# A nanobody against a bacterial copper chaperone

Let's begin with a proline. It sits in a loop just past the end of a helix in our target, a bacterial copper chaperone, offering a rigid, nonpolar ring between charged neighbours.

The target sequence: MSRITLKIGGMSCEHCVQRVTRALSALPGVKEVRVDLATGTASLEKPEELSREEIIRAVEEAGYRVEE

The starting nanobody: QVQLVESGGGLVQAGDSLRLSCAASGRTDDTAYYAWFRQAPGKEREFVAAITAIFGRTYYADSVRGRFTISKDNAKNTVNLRMNSLKSEDTAIYYCAAFVFDDSNEDNPGAKKSYWGQGTQVTVSS

Computed backbone of the complex, before any changes:
């Protein structure tokens, strides 16, 4: 397990926080998802076999963007 | 709230193929993903494969990649594991699992509950 933090574009309300949280939490083995609306960030613990690209894809499928 | 019933296990020879099936019933609409795990005698349960419920993306343990295929049949509401090129080290009890979002946890909207089948034995002889 390792921790990753992402900058998320397009989050403007509490409903957005819930959608990003569920999108990330739907990835196998992901735990401890924390989304901060004020900073526009999400952090999570992930298994080693789950790539950053797969995480980015899940965020984009939910309708948001990962900013790097 | 979700019930899972595995089938298709058995005794096979090394190099053979086998197909496991997992019938899901109950309230499955809030499922995040389905997975197969396995547990050999004296070992801890280990991840085998997963498939996400909405987009059908698949994930595999390194030990089975290229040999095993997880799929979902939405018409039958089943999750399947096709196992090719079986080896003696694949001998284990195989468990189907569903990881379902837990609406009752207001403080953690990403929280999940896990539901497990009873398991099906796969034995691979040389």
């Amino acid at each position: 397990m390792s921790r990753i933090t992402l900058k998320i574009g397009g989050m403007s309300c509490e409903h957005c926080v819930q959608r990003v949280t569920r999108a990330l939490s739907a990835l196998p083995g992901v735990k401890e998802v924390r989304v901060d609306l004020a900073t526009g960030t999400a952090s999570l613990e992930k298994p080693e076999e789950l790539s950053r690209e797969e995480i980015i894809r899940a965020v984009e499928e939910a309708g948001y963007r990962v900013e790097e | 709230q979700v019930q899972l019933v595995e089938s298709g296990g058995g005794l096979v020879q090394a190099g053979d193929s086998l197909r496991l099936s997992c019938a899901a019933s109950g309230r499955t609409d809030d499922t995040a993903y389905y997975a197969w795990f396995r547990q050999a005698p004296g070992k801890e349960r280990e991840f085998v494969a997963a498939i996400t419920a909405i987009f059908g993306r698949t994930y595999y343990a390194d030990s089975v990649r290229g040999r095993f295929t997880i799929s979902k049949d939405n018409a039958k509401n089943t999750v399947n594991l096709r196992m090719n090129s079986l080896k003696s080290e694949d001998t284990a009890i195989y468990y189907c699992a569903a990881f379902v979002f837990d609406d009752s946890n207001e403080d953690n909207p990403g929280a999940k509950k896990s539901y497990w089948g009873q398991g099906t034995q796969v034995t691979v002889s040389s």

Every structure and binding outcome here was computed, not measured. Numbering runs sequentially along each chain, without an antibody scheme, so our proline is target Pro28. Mutations always belong to the binder, and each step was made on the best design so far.

## The proline loop and its surroundings

We started with p.Tyr33Arg and p.Arg57Gln. In CDR1, Tyr33 lay against target Leu27 and Pro28 and hydrogen-bonded to the Gly29 backbone. In CDR2, Arg57 formed a salt bridge with target Glu61, while leaning on the target's own, like-charged Arg57. Applied to this binder, the pair was predicted to be highly detrimental to binding. No reliable pose emerged. Disturbing both contact points at once may have been too much.

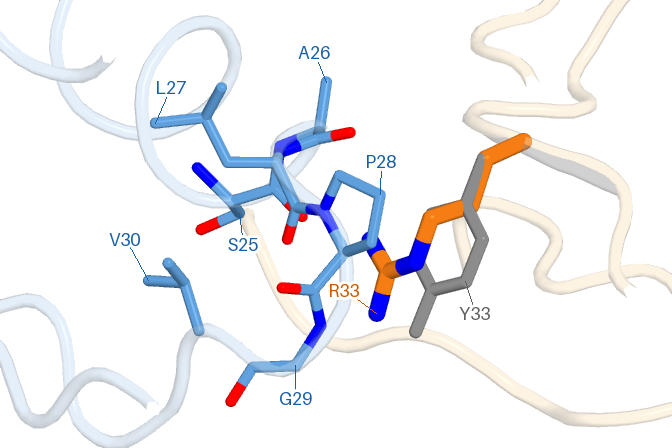
Here is p.Tyr33Arg, overlaid on the earlier pose near target Ser25 to Val30, with the old side chain gray, the new one orange and target residues blue. In every panel, a dashed line is a polar contact in that particular model; only those that persist from model to model count as bonds in the text.

Next came p.Tyr33Arg with p.Phe55Tyr and p.Tyr59Phe. In CDR2, Phe55 rested on target Glu61, and Tyr59 on target Pro28, Leu50 and Glu54. Set against the starting design, the variant showed superior predicted binding, and we carried it forward. Arg33 hydrogen-bonded to the target's Ala26 backbone, Tyr55 to its Glu61 backbone, and Phe59 additionally reached its Leu27, although binder Ala50 lost touch with Pro28. Helix ends expose carbonyls that welcome donors, and phenylalanine suits a nonpolar patch, so any of the three could have helped.

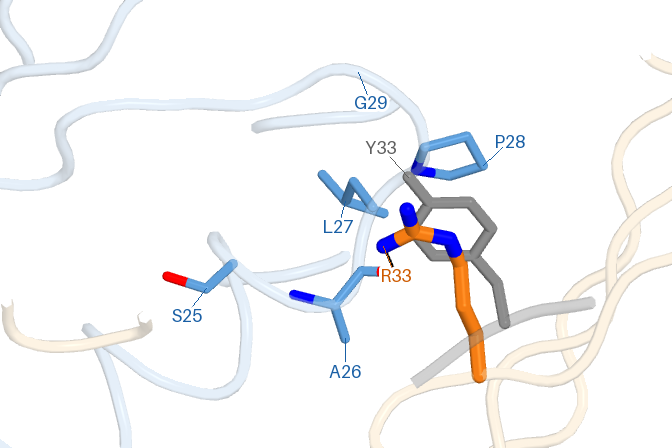
This is p.Tyr33Arg beside target Ser25 to Gly29.

Then we had p.Asp30Phe, p.Arg57Val, p.Phe101Asp and p.Lys112Thr. Binder Asp30 and Arg57 made salt bridges with target Arg22 and Glu61, respectively. In CDR3, Phe101 covered target Arg22, Ser25 and Ala26, and Lys112 hydrogen-bonded to the Ser25 backbone. The predicted binding verdict: greatly worsened. The model could not place the binder convincingly, perhaps because both bridges and an aromatic contact went together.

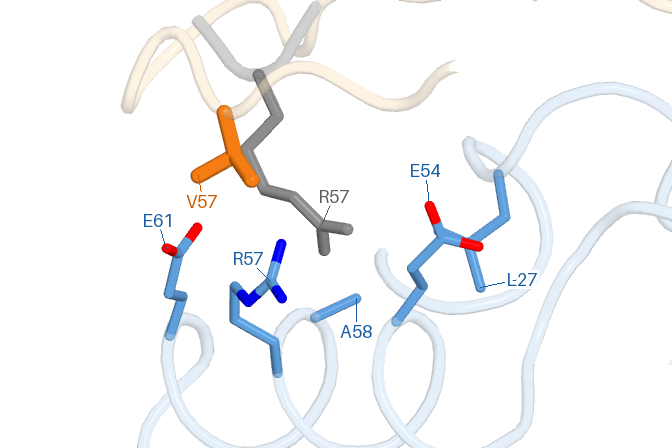
Here p.Arg57Val appears with target Glu54, Arg57, Ala58 and Glu61.

## The helix carrying target Arg22

The following step changed Asp30 and Lys112, the partners of target Arg22 and Ser25, through p.Asp30Asn and p.Lys112Leu. These mutations were predicted to be beneficial for binding, and both were kept. Asn30 hydrogen-bonded to target Arg22, while Leu112 only grazed Ser25. Binder Arg33 picked up the Ser25 backbone, and Pro109 gained contact with target Gln18 and Thr21, though Phe101 left Ser25 and Ala26. That rearrangement may have outweighed the lost salt bridge.

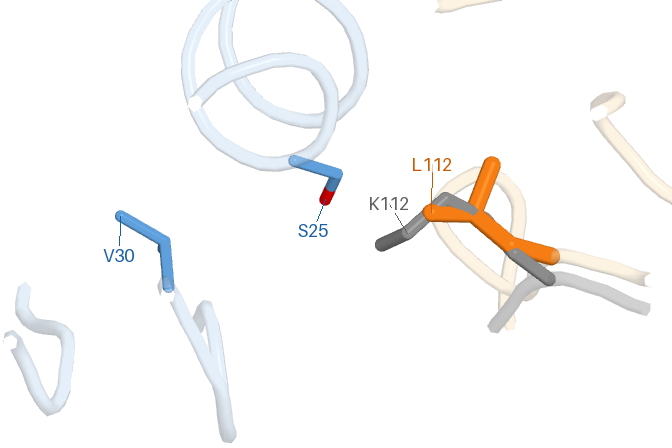
We see p.Lys112Leu near target Ser25 and Val30.

Within CDR3 came p.Asp103Ile and p.Pro109Leu. Asp103 by now formed a salt bridge with target Arg22, and Pro109, besides touching Gln18 and Thr21, bonded to that arginine through its own backbone. Against the best design so far, predicted binding was inferior. Ile103 merely brushed target Arg22, and Leu109 kept the packing without the hydrogen bond. The likely cost was leaving a charged group with fewer polar partners.

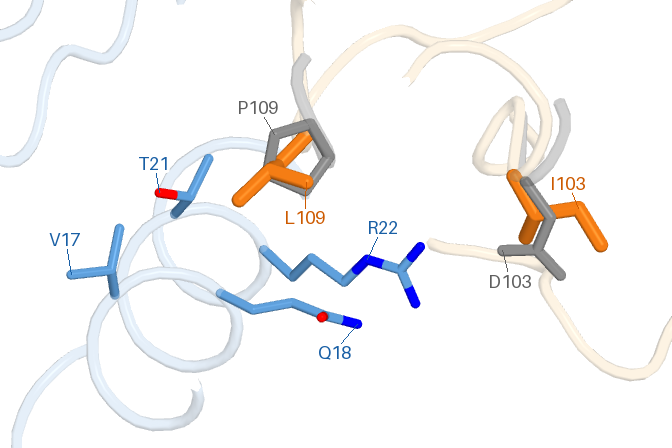
These are p.Pro109Leu and p.Asp103Ile by target Gln18, Thr21 and Arg22.

Now consider p.Asn30Trp, p.Arg33Ile, p.Tyr55Gln and p.Pro109Gln. All four original residues made hydrogen bonds: Asn30 and Pro109 to target Arg22, Arg33 to the target backbone at Ser25 and Ala26, and Tyr55 to that of Glu61. The verdict on modelled binding: much worse, with no trustworthy pose. Isoleucine's side chain cannot donate hydrogen bonds, but that was only one possible cause.

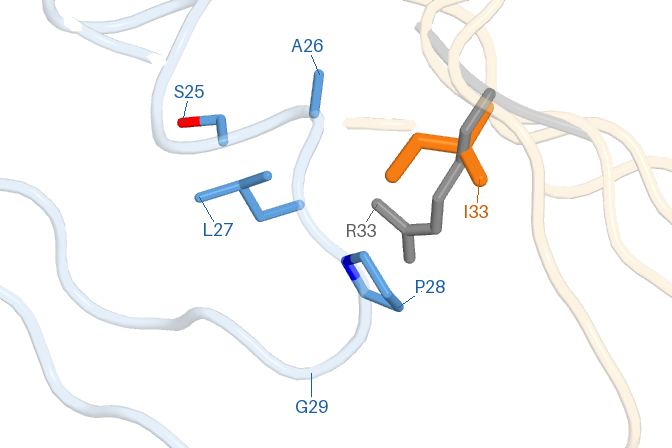
Here p.Arg33Ile is overlaid on the earlier pose beside target Ser25 to Gly29.

## Either side of target Pro28

Two reversions, p.Arg33Tyr and p.Phe59Tyr, came with p.Asp107Tyr. Arg33 and Phe59 both touched target Leu27 and Pro28, while Asp107 in CDR3 had no lasting contact. The combination was predicted to be strongly detrimental to binding. Tyr33 bonded to the target's Gly29 backbone instead of Ser25 and Ala26, Tyr59 lost Leu27, and Tyr107 found no steady partner. Binder Tyr55 also lost its hydrogen bond to target Glu61, suggesting that the interface had shifted more widely.

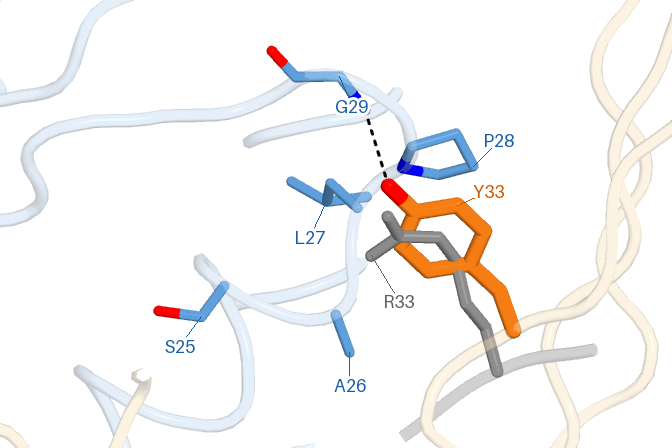
This view shows p.Arg33Tyr with target Ser25 to Gly29.

Next were p.Arg33Leu, p.Ala50Ser, p.Phe59Leu and p.Asp103Phe. Arg33, Ala50 and Phe59 surrounded target Pro28, and Asp103 paired with target Arg22. Compared with the best design so far, the variant's computed binding was far inferior, and its placement uncertain. Stripping out polar anchors while reshaping the proline's nonpolar surroundings plausibly explained this.

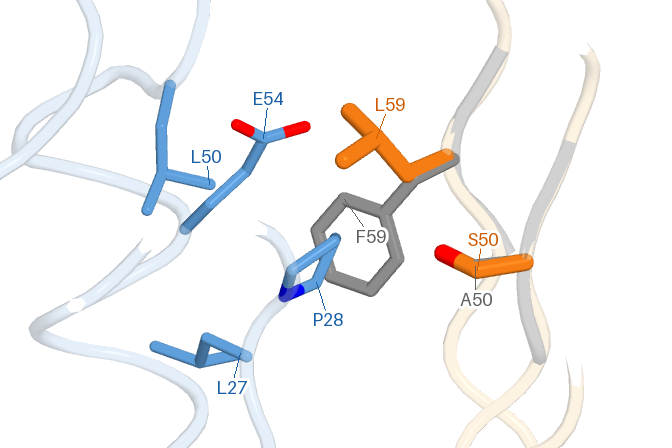
Overlaid on the earlier pose, p.Phe59Leu and p.Ala50Ser appear by target Leu27, Pro28, Leu50 and Glu54.

We moved to p.Ala32Gly, p.Arg57Met and p.Phe59Leu. Binder Ala32 sat against target Ala26, Arg57 bridged to Glu61, and Phe59 spanned Leu27, Pro28, Leu50 and Glu54. The predicted verdict: sharply worsened. Gly32 hardly reached target Ala26, and Leu59 touched only Pro28 and Glu49. Met57 lay along target Leu27, Glu54, Arg57 and Ala58, and Phe101 regained Ser25 and Ala26, but this apparently could not repay the lost packing and salt bridge.

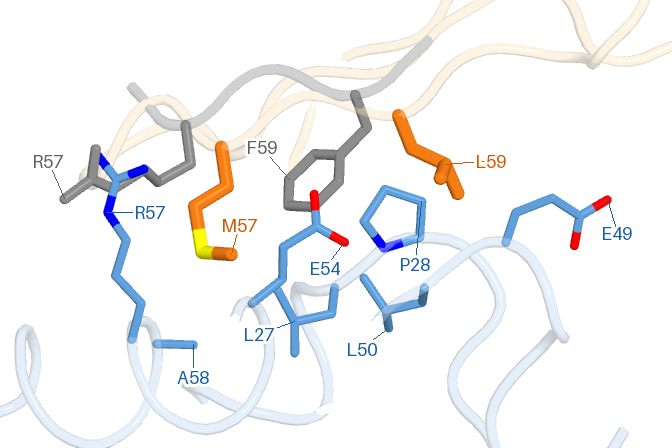
Here are p.Arg57Met and p.Phe59Leu among target Leu27, Pro28, Glu49, Leu50, Glu54, Arg57 and Ala58.

## Across the two target helices

Two prolines arrived with p.Ala32Pro and p.Gly110Pro. Ala32 touched target Ala26, while Gly110 in CDR3 skimmed target Thr21 and Ser25. Applied to this binder, they were predicted to harm binding severely, and no dependable complex resulted. Proline restricts the backbone and removes its amide hydrogen, so either loop may have been distorted.

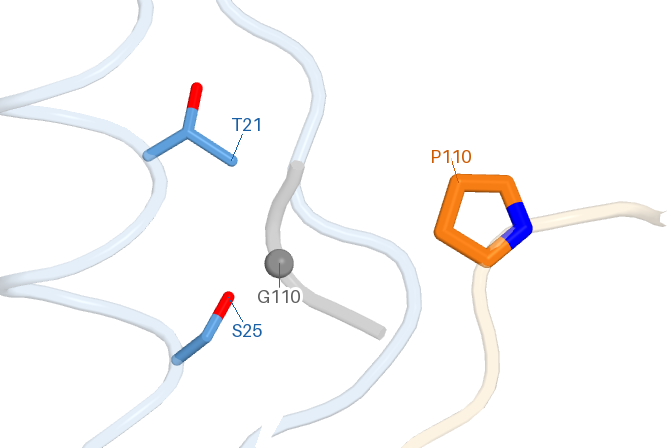
This is p.Gly110Pro, overlaid on the earlier pose near target Thr21 and Ser25.

Then came p.Tyr55Met and p.Phe101Met, replacing the rings that lay against target Glu61 and Arg22, respectively. Set against the best design so far, modelled binding was far weaker, with no well-defined pose. Flat rings can shelter long charged side chains, and flexible methionine may have done that poorly. It also lacks tyrosine's hydroxyl.

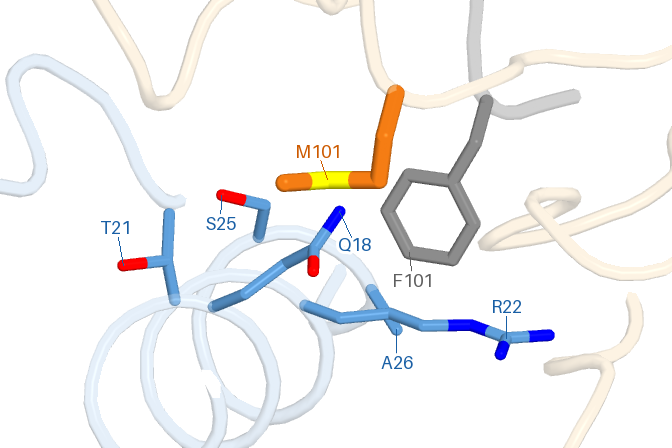
We see p.Phe101Met by target Gln18, Thr21, Arg22, Ser25 and Ala26.

Take p.Arg33Lys, p.Tyr55Gln and p.Gly110Lys. Arg33 and Tyr55 bonded to the target backbone, and Gly110 sat at the edge of target Thr21 and Ser25. The computed binding verdict: greatly worsened, with the docking unresolved. Lysine keeps arginine's charge but lacks its broad array of donors. Losing the ring at 55 or crowding position 110 could equally have mattered.

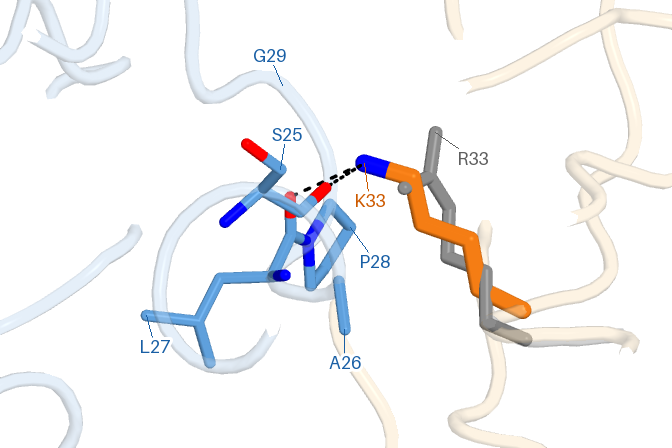
Here p.Arg33Lys sits beside target Ser25 to Gly29.

After that came p.Arg33Glu, p.Asp103Glu and p.Pro109Tyr. Arg33 held the target backbone at Ser25 and Ala26, while Asp103 and Pro109 held target Arg22. This set was predicted to be very detrimental to binding, and gave no credible pose. Glutamate cannot ordinarily donate to carbonyls, and the larger CDR3 residues may have fitted badly.

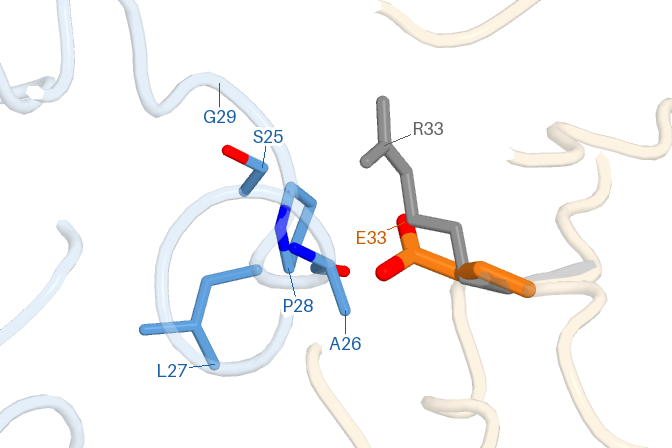
Overlaid on the earlier pose, p.Arg33Glu appears near target Ser25 to Gly29.

## CDR2 and the helix carrying target Glu61

The reversions p.Arg33Tyr and p.Phe59Tyr returned alongside p.Ile54Arg and p.Tyr55Arg. Arg33 and Phe59 flanked target Pro28, Ile54 had no stable contact, and Tyr55 bonded to the target's Glu61 backbone. Against the best design so far, predicted binding was far inferior. Arg55 gained a salt bridge with target Glu61, but Arg54 found no partner, Tyr33 made no hydrogen bond, and Tyr59 again missed target Leu27. The new charge pair seemingly could not offset those losses.

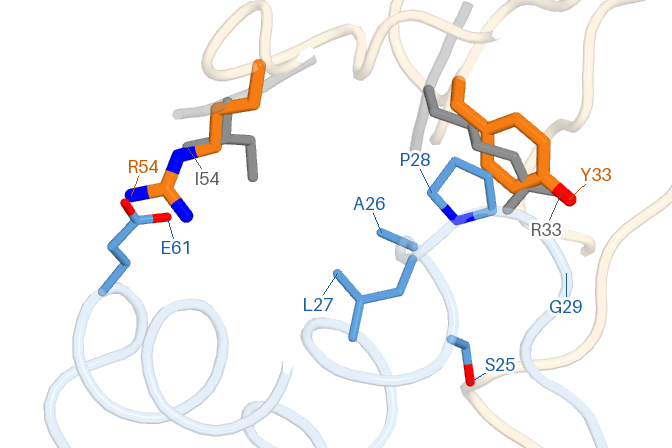
These are p.Arg33Tyr and p.Ile54Arg, with target Ser25 to Gly29 and Glu61.

Next we had p.Ile54Ala, p.Arg57Gln, p.Asn108Asp and p.Ser114Glu. Only binder Arg57 had steady target contacts, bridging to Glu61 while crowding the target's Arg57. The predicted binding verdict: improved, so all four were carried forward. Gln57 hydrogen-bonded to the target's Glu54 backbone and still rested against its Arg57, while the other three stayed out of steady contact. Relief of charge repulsion may have helped, though indirect effects remained possible. Notice that p.Arg57Gln had also featured in our first step, in different company.

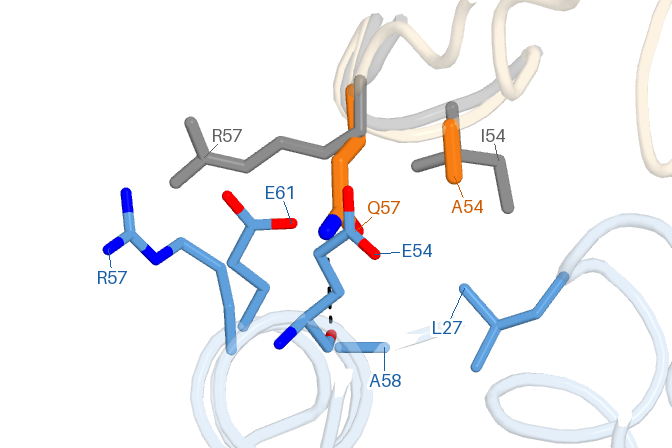
Here are p.Arg57Gln and p.Ile54Ala by target Glu54, Arg57, Ala58 and Glu61.

Then came p.Tyr55Phe, p.Thr58Gly, p.Phe101Ile and p.Pro109Thr. Tyr55 bonded to target Glu61, Thr58 grazed Glu54, and Phe101 and Pro109 both engaged Arg22. Together, the mutations were predicted to damage binding badly, and the pose was unreliable. Losing a hydroxyl, an aromatic ring and proline's rigidity may have loosened the hold on both helices.

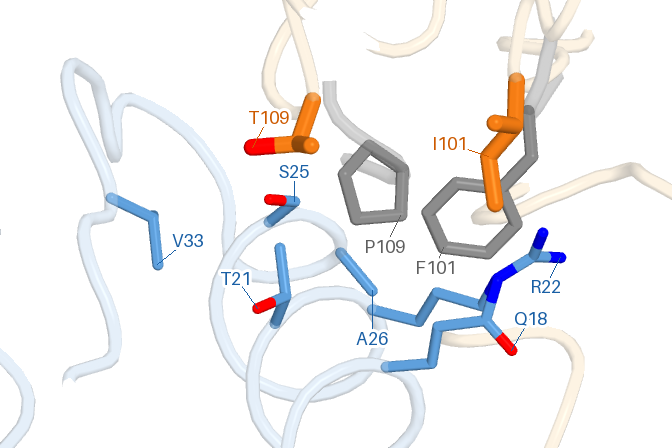
This view shows p.Pro109Thr and p.Phe101Ile near target Gln18, Thr21, Arg22 and Ser25.

Another step paired p.Phe59Leu with p.Pro109Ala. Phe59 covered target Leu27, Pro28, Leu50 and Glu54, while Pro109 touched Gln18 and Thr21 and bonded to Arg22. Set against the best design so far, computed binding was much poorer. Leu59 gained target Glu49 but lost Leu27 and Glu54, and Ala109 kept the hydrogen bond but lost Gln18. Both smaller side chains probably covered too little of their patches.

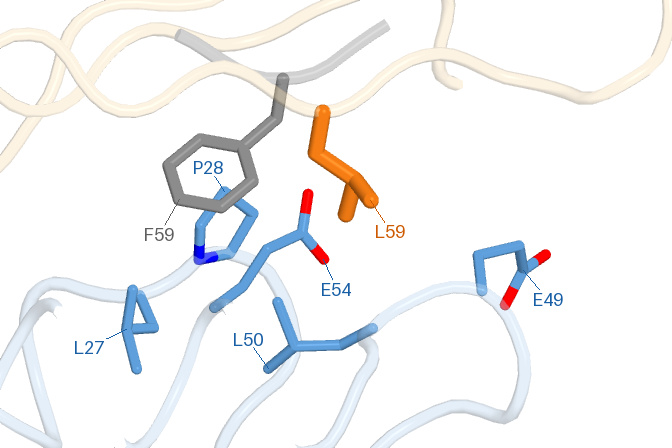
Here p.Phe59Leu appears among target Leu27, Pro28, Glu49, Leu50 and Glu54.

## The whole interface

The best design overall was the one that gained p.Ile54Ala, p.Arg57Gln, p.Asn108Asp and p.Ser114Glu, on top of p.Tyr33Arg, p.Phe55Tyr, p.Tyr59Phe, p.Asp30Asn and p.Lys112Leu. Its predicted binding was far better than the starting nanobody's, with a confidently modelled interface.

Its sequence: QVQLVESGGGLVQAGDSLRLSCAASGRTDNTARYAWFRQAPGKEREFVAAITAAYGQTFYADSVRGRFTISKDNAKNTVNLRMNSLKSEDTAIYYCAAFVFDDSNEDDPGALKEYWGQGTQVTVSS

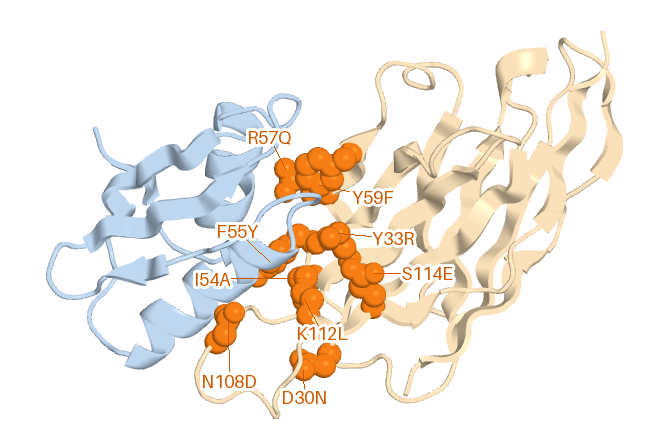
This is the whole final complex, with the target pale blue, the binder pale orange and side chains that differ from the start as orange spheres.

So what did this target want? No mutation was tested alone, so these lessons are inferences. Around target Pro28, the predictions favored a nonpolar cradle of binder Phe59, Ala50 and framework Phe47, with Ala32 against target Ala26. They favored arginine at binder position 33, hydrogen-bonding to the target backbone from Ser25 to Leu27.

Target Arg22 was best served by an acid, a ring and a backbone hydrogen bond, from binder Asp103, Phe101 and Pro109. On the other helix, the predictions favored Tyr55 bonding to the target's Glu61 backbone, and neutral Gln57 bonding to that of Glu54.

They disfavored combinations that replaced Arg33, put leucine or tyrosine at binder position 59, removed the rings at 55 or 101, or disturbed Ala32, Asp103 or Pro109. Above all, they favored close packing and backbone hydrogen bonds, even where a salt bridge was given up.